Mutating a minibinder against a sigma-70 family sigma factor

The target is a sigma-70 family RNA polymerase sigma factor from Streptosporangiales.

Target sequence: MDTRSPEATRTEAERHVTALYQAHALSLARLALLMLGDSAAAQDVVQDAFLGLYRRWDKLADLGAAPAYLRSSVLNGCRTMLKQRSRVPFRAAEELLESAEAALIHTEEQRAVLAAVQRLPARQREALVLRYYLDMTEDQAAQAMGVSRGTVKSATSRAVAAVGRMLKEES

Starting binder sequence: SEAIQRLFRRAFRAALSGDGDDFRDWLRAMFAILKEEMPEEGEREARGLLRFIRRILRRIRGDDDDDDDDDD

Predicted structure:
Amino acid sequence: MDTRSPEATRTEAERHVTALYQAHALSLARLALLMLGDSAAAQDVVQDAFLGLYRRWDKLADLGAAPAYLRSSVLNGCRTMLKQRSRVPFRAAEELLESAEAALIHTEEQRAVLAAVQRLPARQREALVLRYYLDMTEDQAAQAMGVSRGTVKSATSRAVAAVGRMLKEES
Amino acid sequence: SEAIQRLFRRAFRAALSGDGDDFRDWLRAMFAILKEEMPEEGEREARGLLRFIRRILRRIRGDDDDDDDDDD
């Protein structure tokens, strides 16, 4: 029956949001980086998502909803940034990789795939990333993108075809 | 670690006060610390990125066209 003090509630929210940051910030930042091609912008989008989660903590139905909320917030933030840009900076694949990733992703073909993904139209890029990077089903990706399953299926297929064409043009 | 927890608390306070430059500086510090203190997470993310690339290449080559468990 205890009505908790505002300080105890804030401390609990800070503890949970900190744990979620430790669990998810790196993966969310990689997701945003794949969408934006800009590490500073990716970090900004992720941090804004966590601030939003903290501010809305007492409205959250349960802790199980937090990862989905964060992912949606990051994707929405990415879409907003892409709308505000007249031109997306083109970056070499090496600028997108951390040192551990560079050790694993070292063939010319593998790096060309990353560069090609950055050239995709935004919807195709998002569908591809959600489906193949996050292992979402078509239903899950459709829900995350706010489009139909058919739209996800066609965007993914077009994304793969476009990457394939870009790789052939480079050879 | 306790250093990460202190930085989070400062970042949240800065964010709520609306100090944008201070907020971004704290965020950069926290992200760098997470990478250093959680090397297994960084390695897992690297393997995940490689898997993403390989999956795209398989689809381009036509080697694995059964990656549509979306008919449910």

All structures and outcomes here are computed predictions, and none has been tested by experiment.

Design 1 mutates Ala15 to Gln in helix 1 of the starting binder. Predicted outcome: no change in affinity. Alanine only grazes target Leu51 and Arg55, while the longer glutamine rests against Leu51. Binder Ile56 also picks up target Val163, but these additions bring no clear benefit, and the starting binder remains the current lead.

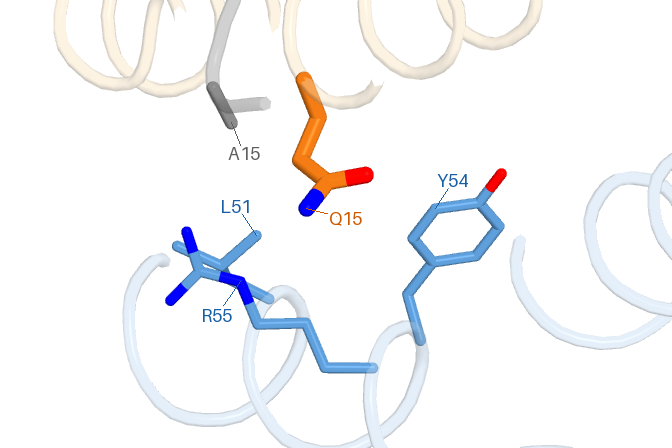
Binder Ala15 to Gln beside target Leu51, Tyr54 and Arg55, with the old side chain in gray, the new one in orange and target residues in blue. These views use one predicted model apiece and draw its polar contacts as dashes; the text follows the consensus of the predictions, so the two can differ.

Design 2, Ile56 to Tyr in binder helix 3, is expected to weaken binding greatly. Isoleucine sits against the hydrophobic side chains of target Val113 and Leu128. With tyrosine, the binder cannot be placed reliably on the target. A plausible reading is that this site has no room for a long aromatic side chain with a polar tip. Ile56 stays.

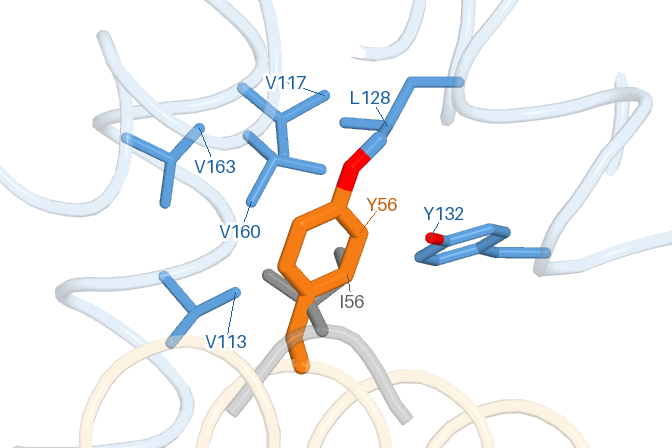
Binder Ile56 to Tyr among target Val113, Val117, Leu128 and Tyr132.

Design 3 makes Phe31 to Glu, Leu57 to Phe, Arg61 to Leu and Asp67 to Asn in the binder: likely a far poorer binder than the current lead. In the lead, Phe31 of helix 2 lies against target Ala25, Leu26, Ala29 and Gln43. In helix 3, Leu57 meets target Glu109 and Val113, and Arg61 forms a salt bridge with that glutamate. Asp67, in the tail, has no lasting contact.

The variant gives no trustworthy complex. Putting a charge on a largely nonpolar patch and removing a salt bridge could both be costly, but their effects cannot be separated. None of the mutations is kept.

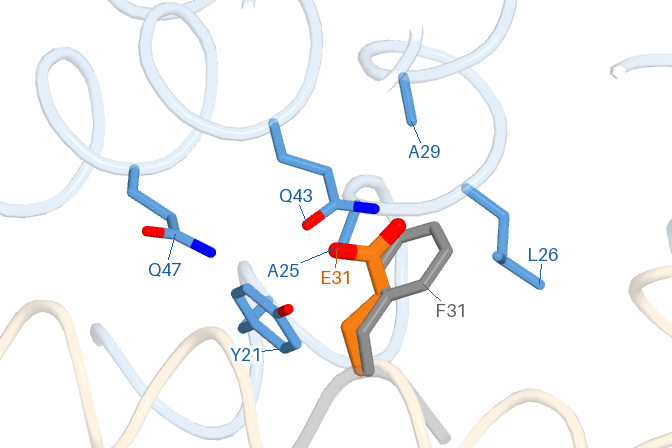
Binder Phe31 to Glu with target Ala25, Leu26, Ala29 and Gln43.

Design 4 combines binder Leu50 to Gly, Arg59 to Tyr, Asp69 to Asn and Asp72 to Asn. The modeled complex suggests looser binding than the current lead. In helix 3, Gly50 loses leucine's contact with target Ile105, and glycine also tends to destabilize helices. Tyr59 still leans on target Tyr132 but lacks arginine's hydrogen bond to it and its contact with target Val160. Neither tail asparagine engages the target, and any relief from removing the charge of Asp72 near target Asp139 is not enough. The set is dropped.

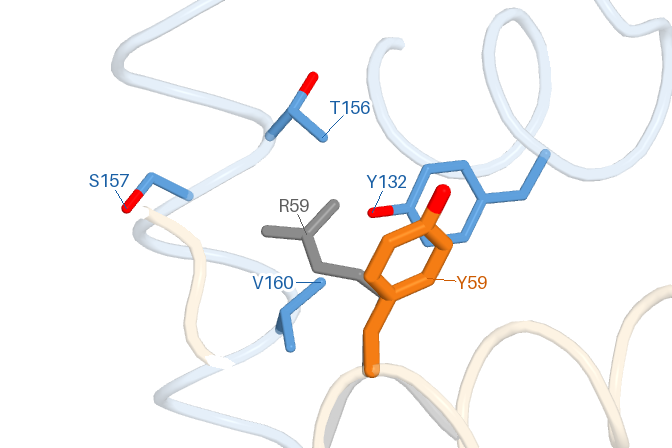
Binder Arg59 to Tyr near target Tyr132, Thr156 and Val160.

Design 5 carries binder Leu16 to Arg, Leu49 to Tyr, Ile53 to Ala and Ile60 to Val. Predicted outcome: gain of affinity. In helix 1, Leu16 hardly reaches target Tyr54, whereas arginine forms a salt bridge with target Glu14, although it also lies against the like-charged target Arg10. In helix 3, Tyr49 keeps target Leu34 and Tyr133, exchanges target Ile105 and Leu114 for Arg30 and Leu96, and hydrogen-bonds to the Arg30 backbone, which a leucine side chain cannot do. The smaller Ala53 retains target Gln110, Val113 and Leu114 but loses Ile105, and Val60 retains target Val163 and Gly164.

Elsewhere, binder Leu34 and Met38 reach target Leu26, and binder Glu41 pairs with target Arg30. Binder Glu45 lets go of target Ser27 and Tyr133, and binder Ala46 of target Glu101. The new polar interactions may explain the gain, though no single mutation can be credited. This design becomes the current lead, with all four mutations carried forward.

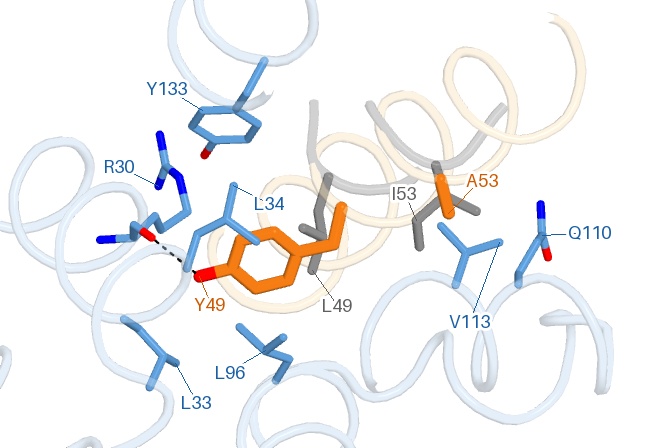
Binder Leu49 to Tyr and Ile53 to Ala with target Arg30, Leu34, Leu96, Gln110, Val113 and Tyr133.

Design 6, Gln5 to Met in binder helix 1, is expected to leave binding as is. Glutamine has no stable partner and methionine only brushes target Thr18, so the position seems too peripheral for a more hydrophobic side chain to matter. Gln5 stays.

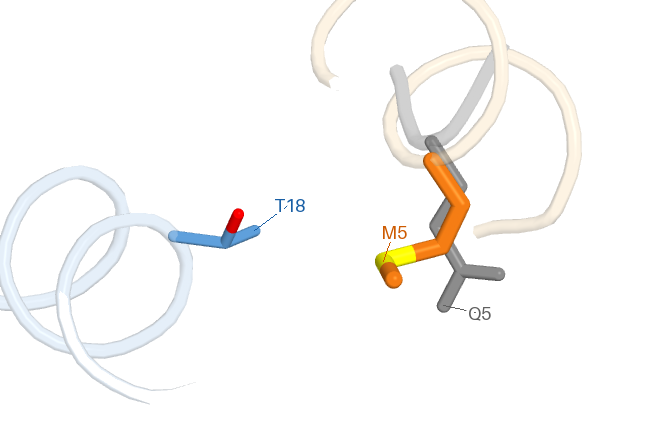
Binder Gln5 to Met beside target Thr18.

Design 7 makes Phe31 to Asn in binder helix 2: likely a poorer binder than the current lead. The phenyl ring covers target Leu26, Ala29 and Gln43, while the small, polar asparagine merely skims target Tyr21 and Gln43. Binder Leu34 also loses target Gln22 and Leu26, and binder Met38 loses that same leucine. The ring appears to hold this stretch of the binder against the target, and it is retained.

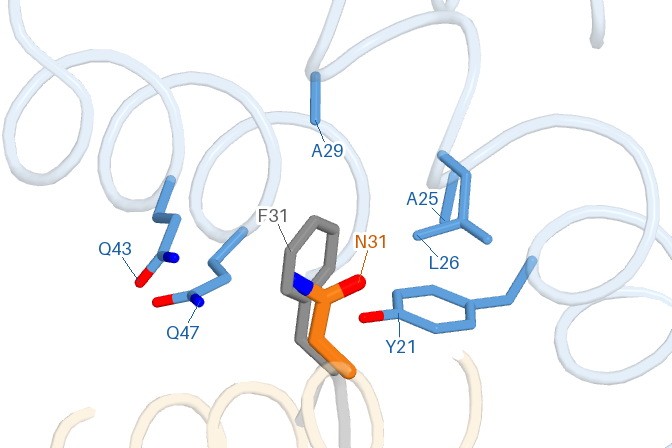
Binder Phe31 to Asn with target Tyr21, Leu26, Ala29 and Gln43.

Design 8 combines binder Phe8 to Thr, Gly42 to Tyr, Ile56 to Trp and Asp66 to Tyr. Modeling suggests much looser binding than the current lead, and no reliable arrangement of the two chains emerges. In the lead, Phe8 of helix 1 rests on target Thr18 and Tyr21, and Ile56 on target Val113 and Leu128. Gly42 in helix 3 and Asp66 in the tail only graze target Ser99 and Tyr132, respectively. Crowding by Trp56 would agree with design 2, but the other mutations may contribute. The lead is unchanged.

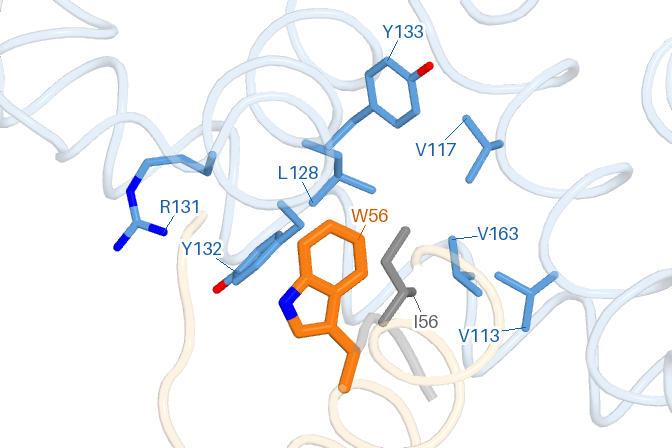
Binder Ile56 to Trp, laid onto the earlier design's pose, among target Val113, Val117, Leu128 and Tyr132.

Design 9 mutates Asp19 to Glu in the loop after binder helix 1. Predicted outcome: no change in affinity. Aspartate makes only glancing contact with target Arg55, and glutamate keeps the charge without finding a steady partner. There seems little to gain or lose in this swap, and Asp19 stays.

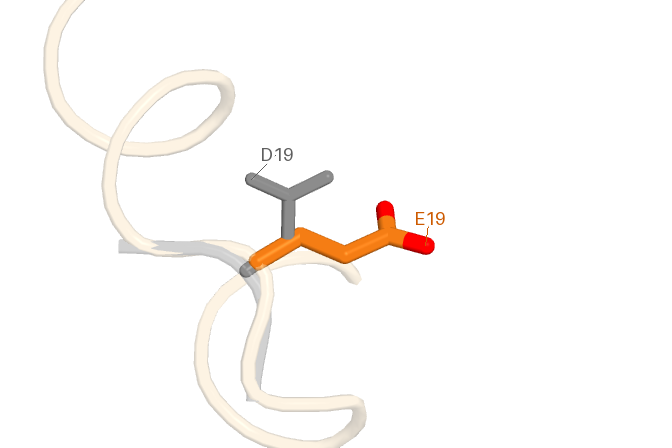
Binder Asp19 to Glu, with no target residue close enough to draw.

Design 10, Phe31 to Tyr in binder helix 2, is expected to leave binding about where it is. Tyrosine covers target Leu26, Ala29 and Gln43 just as phenylalanine does. Taken with design 7, this suggests that the ring does the work and the hydroxyl is simply tolerated. The lead keeps Phe31.

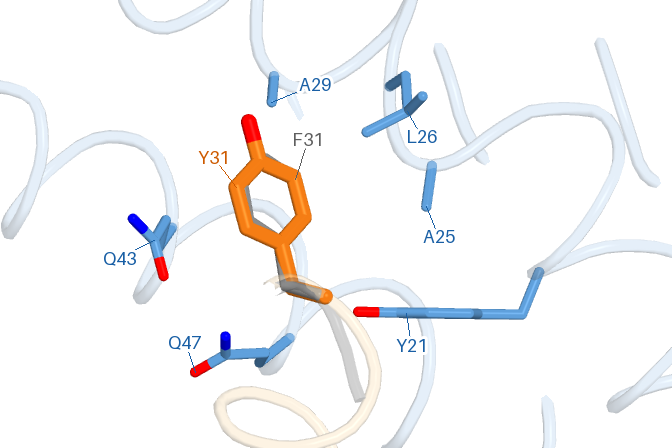
Binder Phe31 to Tyr with target Tyr21, Leu26, Ala29 and Gln43.

Design 11 makes Met30 to Ala in binder helix 2: likely a better binder than the current lead. Both side chains touch target Tyr21, but with alanine the backbone of neighboring binder Phe31 gains a hydrogen bond to that tyrosine. Trimming the side chain probably lets the tyrosine settle closer to the helix, and alanine is itself well suited to helices. This design becomes the current lead.

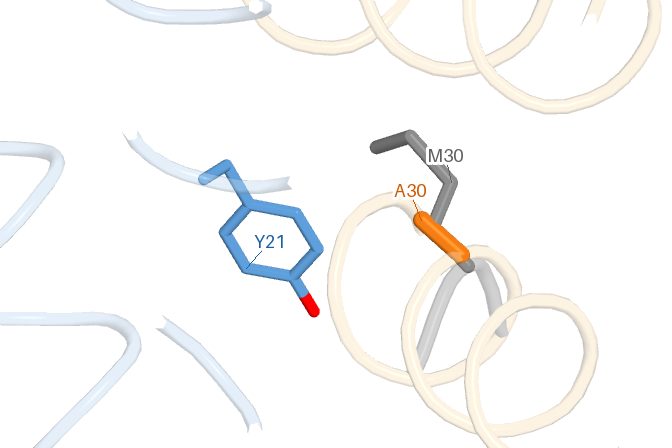
Binder Met30 to Ala beside target Tyr21.

Design 12 combines binder Gln5 to Leu, Glu41 to Gly, Ala46 to Arg and Phe52 to Gln. Modeling suggests far looser binding than the current lead, with no dependable complex to inspect. In the lead, Gln5 is peripheral, while the others engage the target from helix 3. Glu41 touches target Leu26 and pairs with target Arg30, and Ala46 fits against target Ala100 and Ala102. Phe52 nests among target Leu34, Leu114, Val117, Leu128, Val129, Tyr132 and Tyr133.

A polar glutamine in that hydrophobic pocket is a natural suspect, but the lost salt bridge or the bulk of Arg46 could matter too. The set is dropped.

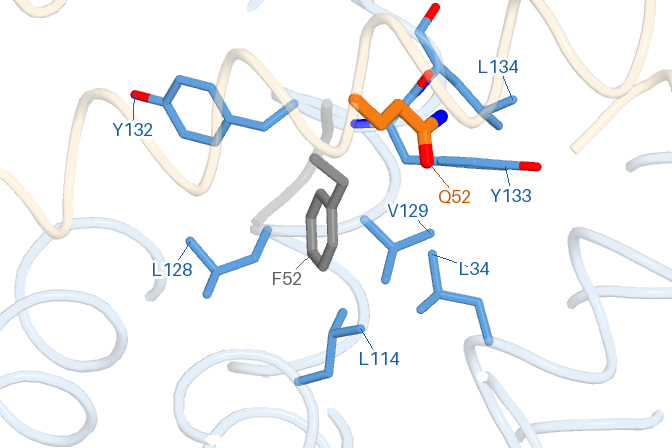
Binder Phe52 to Gln, laid onto the earlier design's pose, among target Leu34, Leu114, Leu128, Val129, Tyr132 and Tyr133.

Design 13 mutates Pro39 to Ala in the loop between binder helices 2 and 3. Predicted outcome: loss of affinity. Neither residue holds a contact with the target, so the effect looks indirect. Binder Glu41 loses target Leu26 and Arg30, and binder Glu45 takes over the salt bridge. Binder Tyr49 loses target Leu114 and, along with binder Ala46, meets target Glu101. Proline's rigidity may help position the start of helix 3, and Pro39 stays.

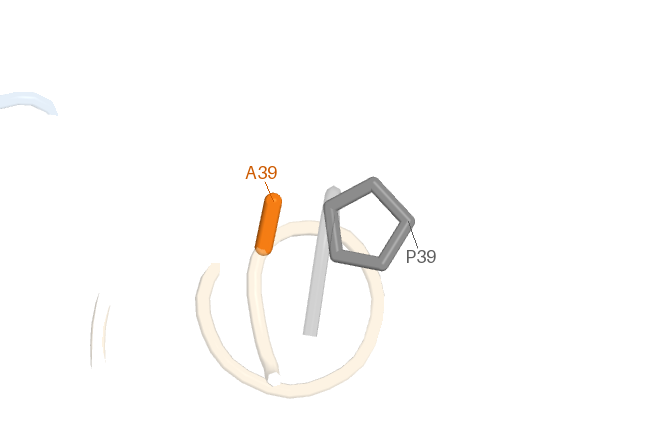
Binder Pro39 to Ala, with no target residue close enough to draw.

Design 14, Glu43 to Arg in binder helix 3, is expected to leave binding unchanged. Glutamate has no lasting partner, while arginine lies against target Glu101 without forming a salt bridge. Binder Leu50 gains target Ile105 and binder Tyr49 loses target Leu114, so the shifts may cancel. The mutation is not kept.

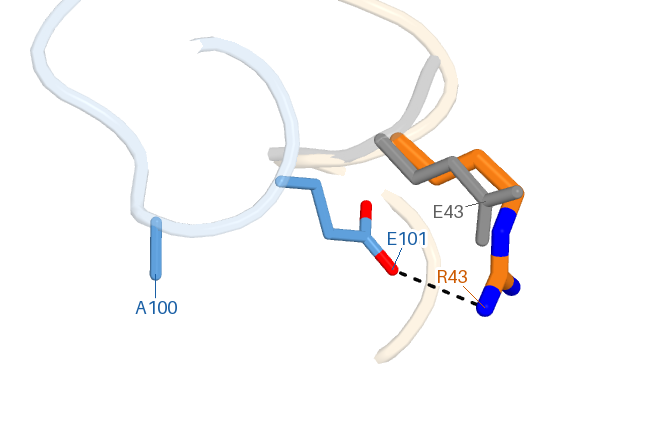
Binder Glu43 to Arg near target Ala100 and Glu101.

Design 15 makes Phe8 to Leu, Glu41 to Arg, Arg54 to Leu and Arg61 to Tyr in the binder: likely a poorer binder than the current lead. Leu8 preserves the helix 1 contacts with target Thr18 and Tyr21. In helix 3, reversing the charge at position 41 removes both the salt bridge to target Arg30 and the contact with target Leu26. Leu54 sits more fully on target Gln110 than arginine does, and Tyr61 replaces the salt bridge to target Glu109 with a hydrogen bond and packing.

Binder Arg16 gains a hydrogen bond to target Tyr54 and binder Phe31 reaches target Ala25, but the lost charge pairs plausibly outweigh these additions. The lead stands.

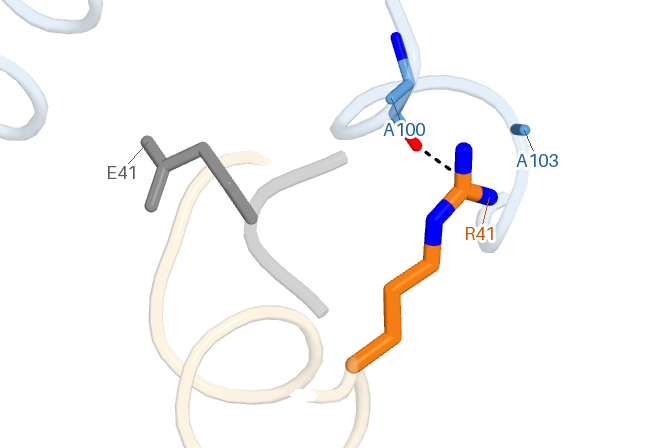
Binder Glu41 to Arg near target Ala100 and Ala103, with the old binder laid onto the new pose.

Design 16 combines binder Phe8 to Ile, Arg24 to Ile, Arg44 to Glu and Tyr49 to Leu. The modeled complex suggests much looser binding than the current lead. Ile8 still meets target Thr18 and Tyr21. Ile24 in helix 2 keeps target Gln47 but gives up the salt bridge to target Asp48. In helix 3, Arg44 lies against target Arg30 despite their like charges, yet Glu44 fails to pair with it. Leu49 keeps most of tyrosine's contacts but loses target Leu114 and the hydrogen bond to the target Arg30 backbone.

Binder Ala30 and Phe31 also lose their links to target Tyr21, and binder Glu41 its salt bridge, although Phe31 gains target Ala25. The cost may come from several polar interactions going at once. None of the mutations is kept.

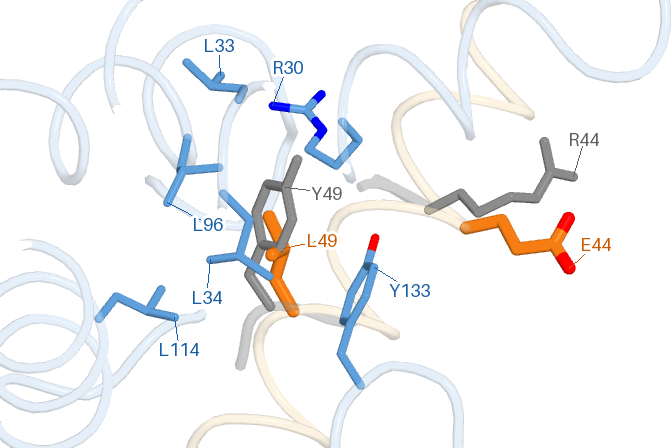
Binder Tyr49 to Leu and Arg44 to Glu with target Arg30, Leu34, Leu96, Leu114 and Tyr133.

Design 17 mutates only Phe8 to Leu in binder helix 1. Predicted outcome: no change in affinity. Leucine covers target Thr18 and Tyr21 as the ring does. Binder Phe31 and Leu50 gain target Ala25 and Ile105, respectively, and binder Arg51 hydrogen-bonds to the target Tyr133 backbone, with no net benefit. This suggests that the loss in design 15 stems from its other mutations. Phe8 stays.

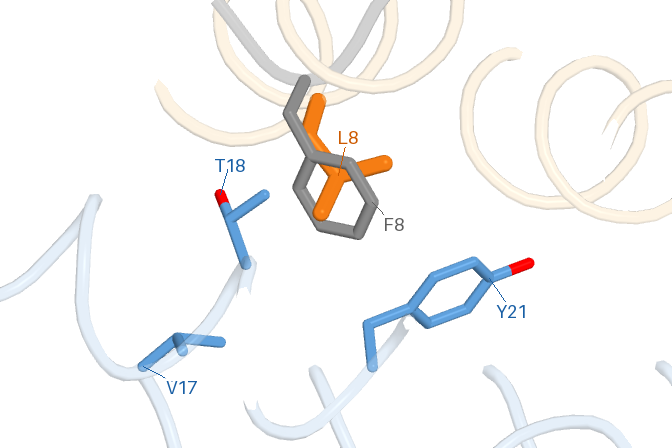
Binder Phe8 to Leu beside target Val17, Thr18 and Tyr21.

The best design overall is design 11, which is predicted to bind far better than the starting binder and has a confidently modeled interface. It carries Leu16 to Arg, Met30 to Ala, Leu49 to Tyr, Ile53 to Ala and Ile60 to Val.

Final binder sequence: SEAIQRLFRRAFRAARSGDGDDFRDWLRAAFAILKEEMPEEGEREARGYLRFARRILRRVRGDDDDDDDDDD

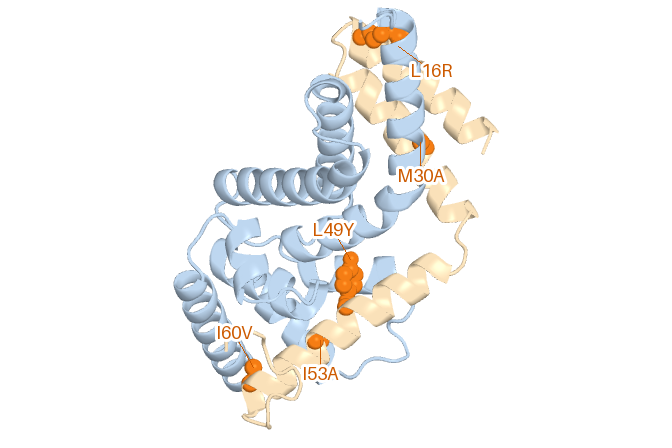
The whole final complex, with the target in pale blue, the binder in pale orange and side chains that differ from the start as orange spheres.

The predictions favor a binder whose helix 3 presents a closely fitted hydrophobic face, with Phe52 in the pocket around target Leu128, Val129 and Tyr133, and an aliphatic Ile56 beside it. Binder Tyr49, Ala53, Val60 and Arg16 are favored as a group. On helix 2, the preference is for Phe or Tyr at position 31 and a small residue at 30, next to target Tyr21. On helix 1, either Phe or Leu serves at position 8.

Around these contacts, the favored designs pair binder Arg16, Arg24, Glu41 and Arg61 with target Glu14, Asp48, Arg30 and Glu109, respectively, though none of these binder positions is mutated alone. The predictions argue against a bulky aromatic at binder position 56, a small polar residue at 31 and replacing the loop proline at 39 with alanine. Less directly, they argue against a polar residue at 52 and against breaking the surrounding salt bridges.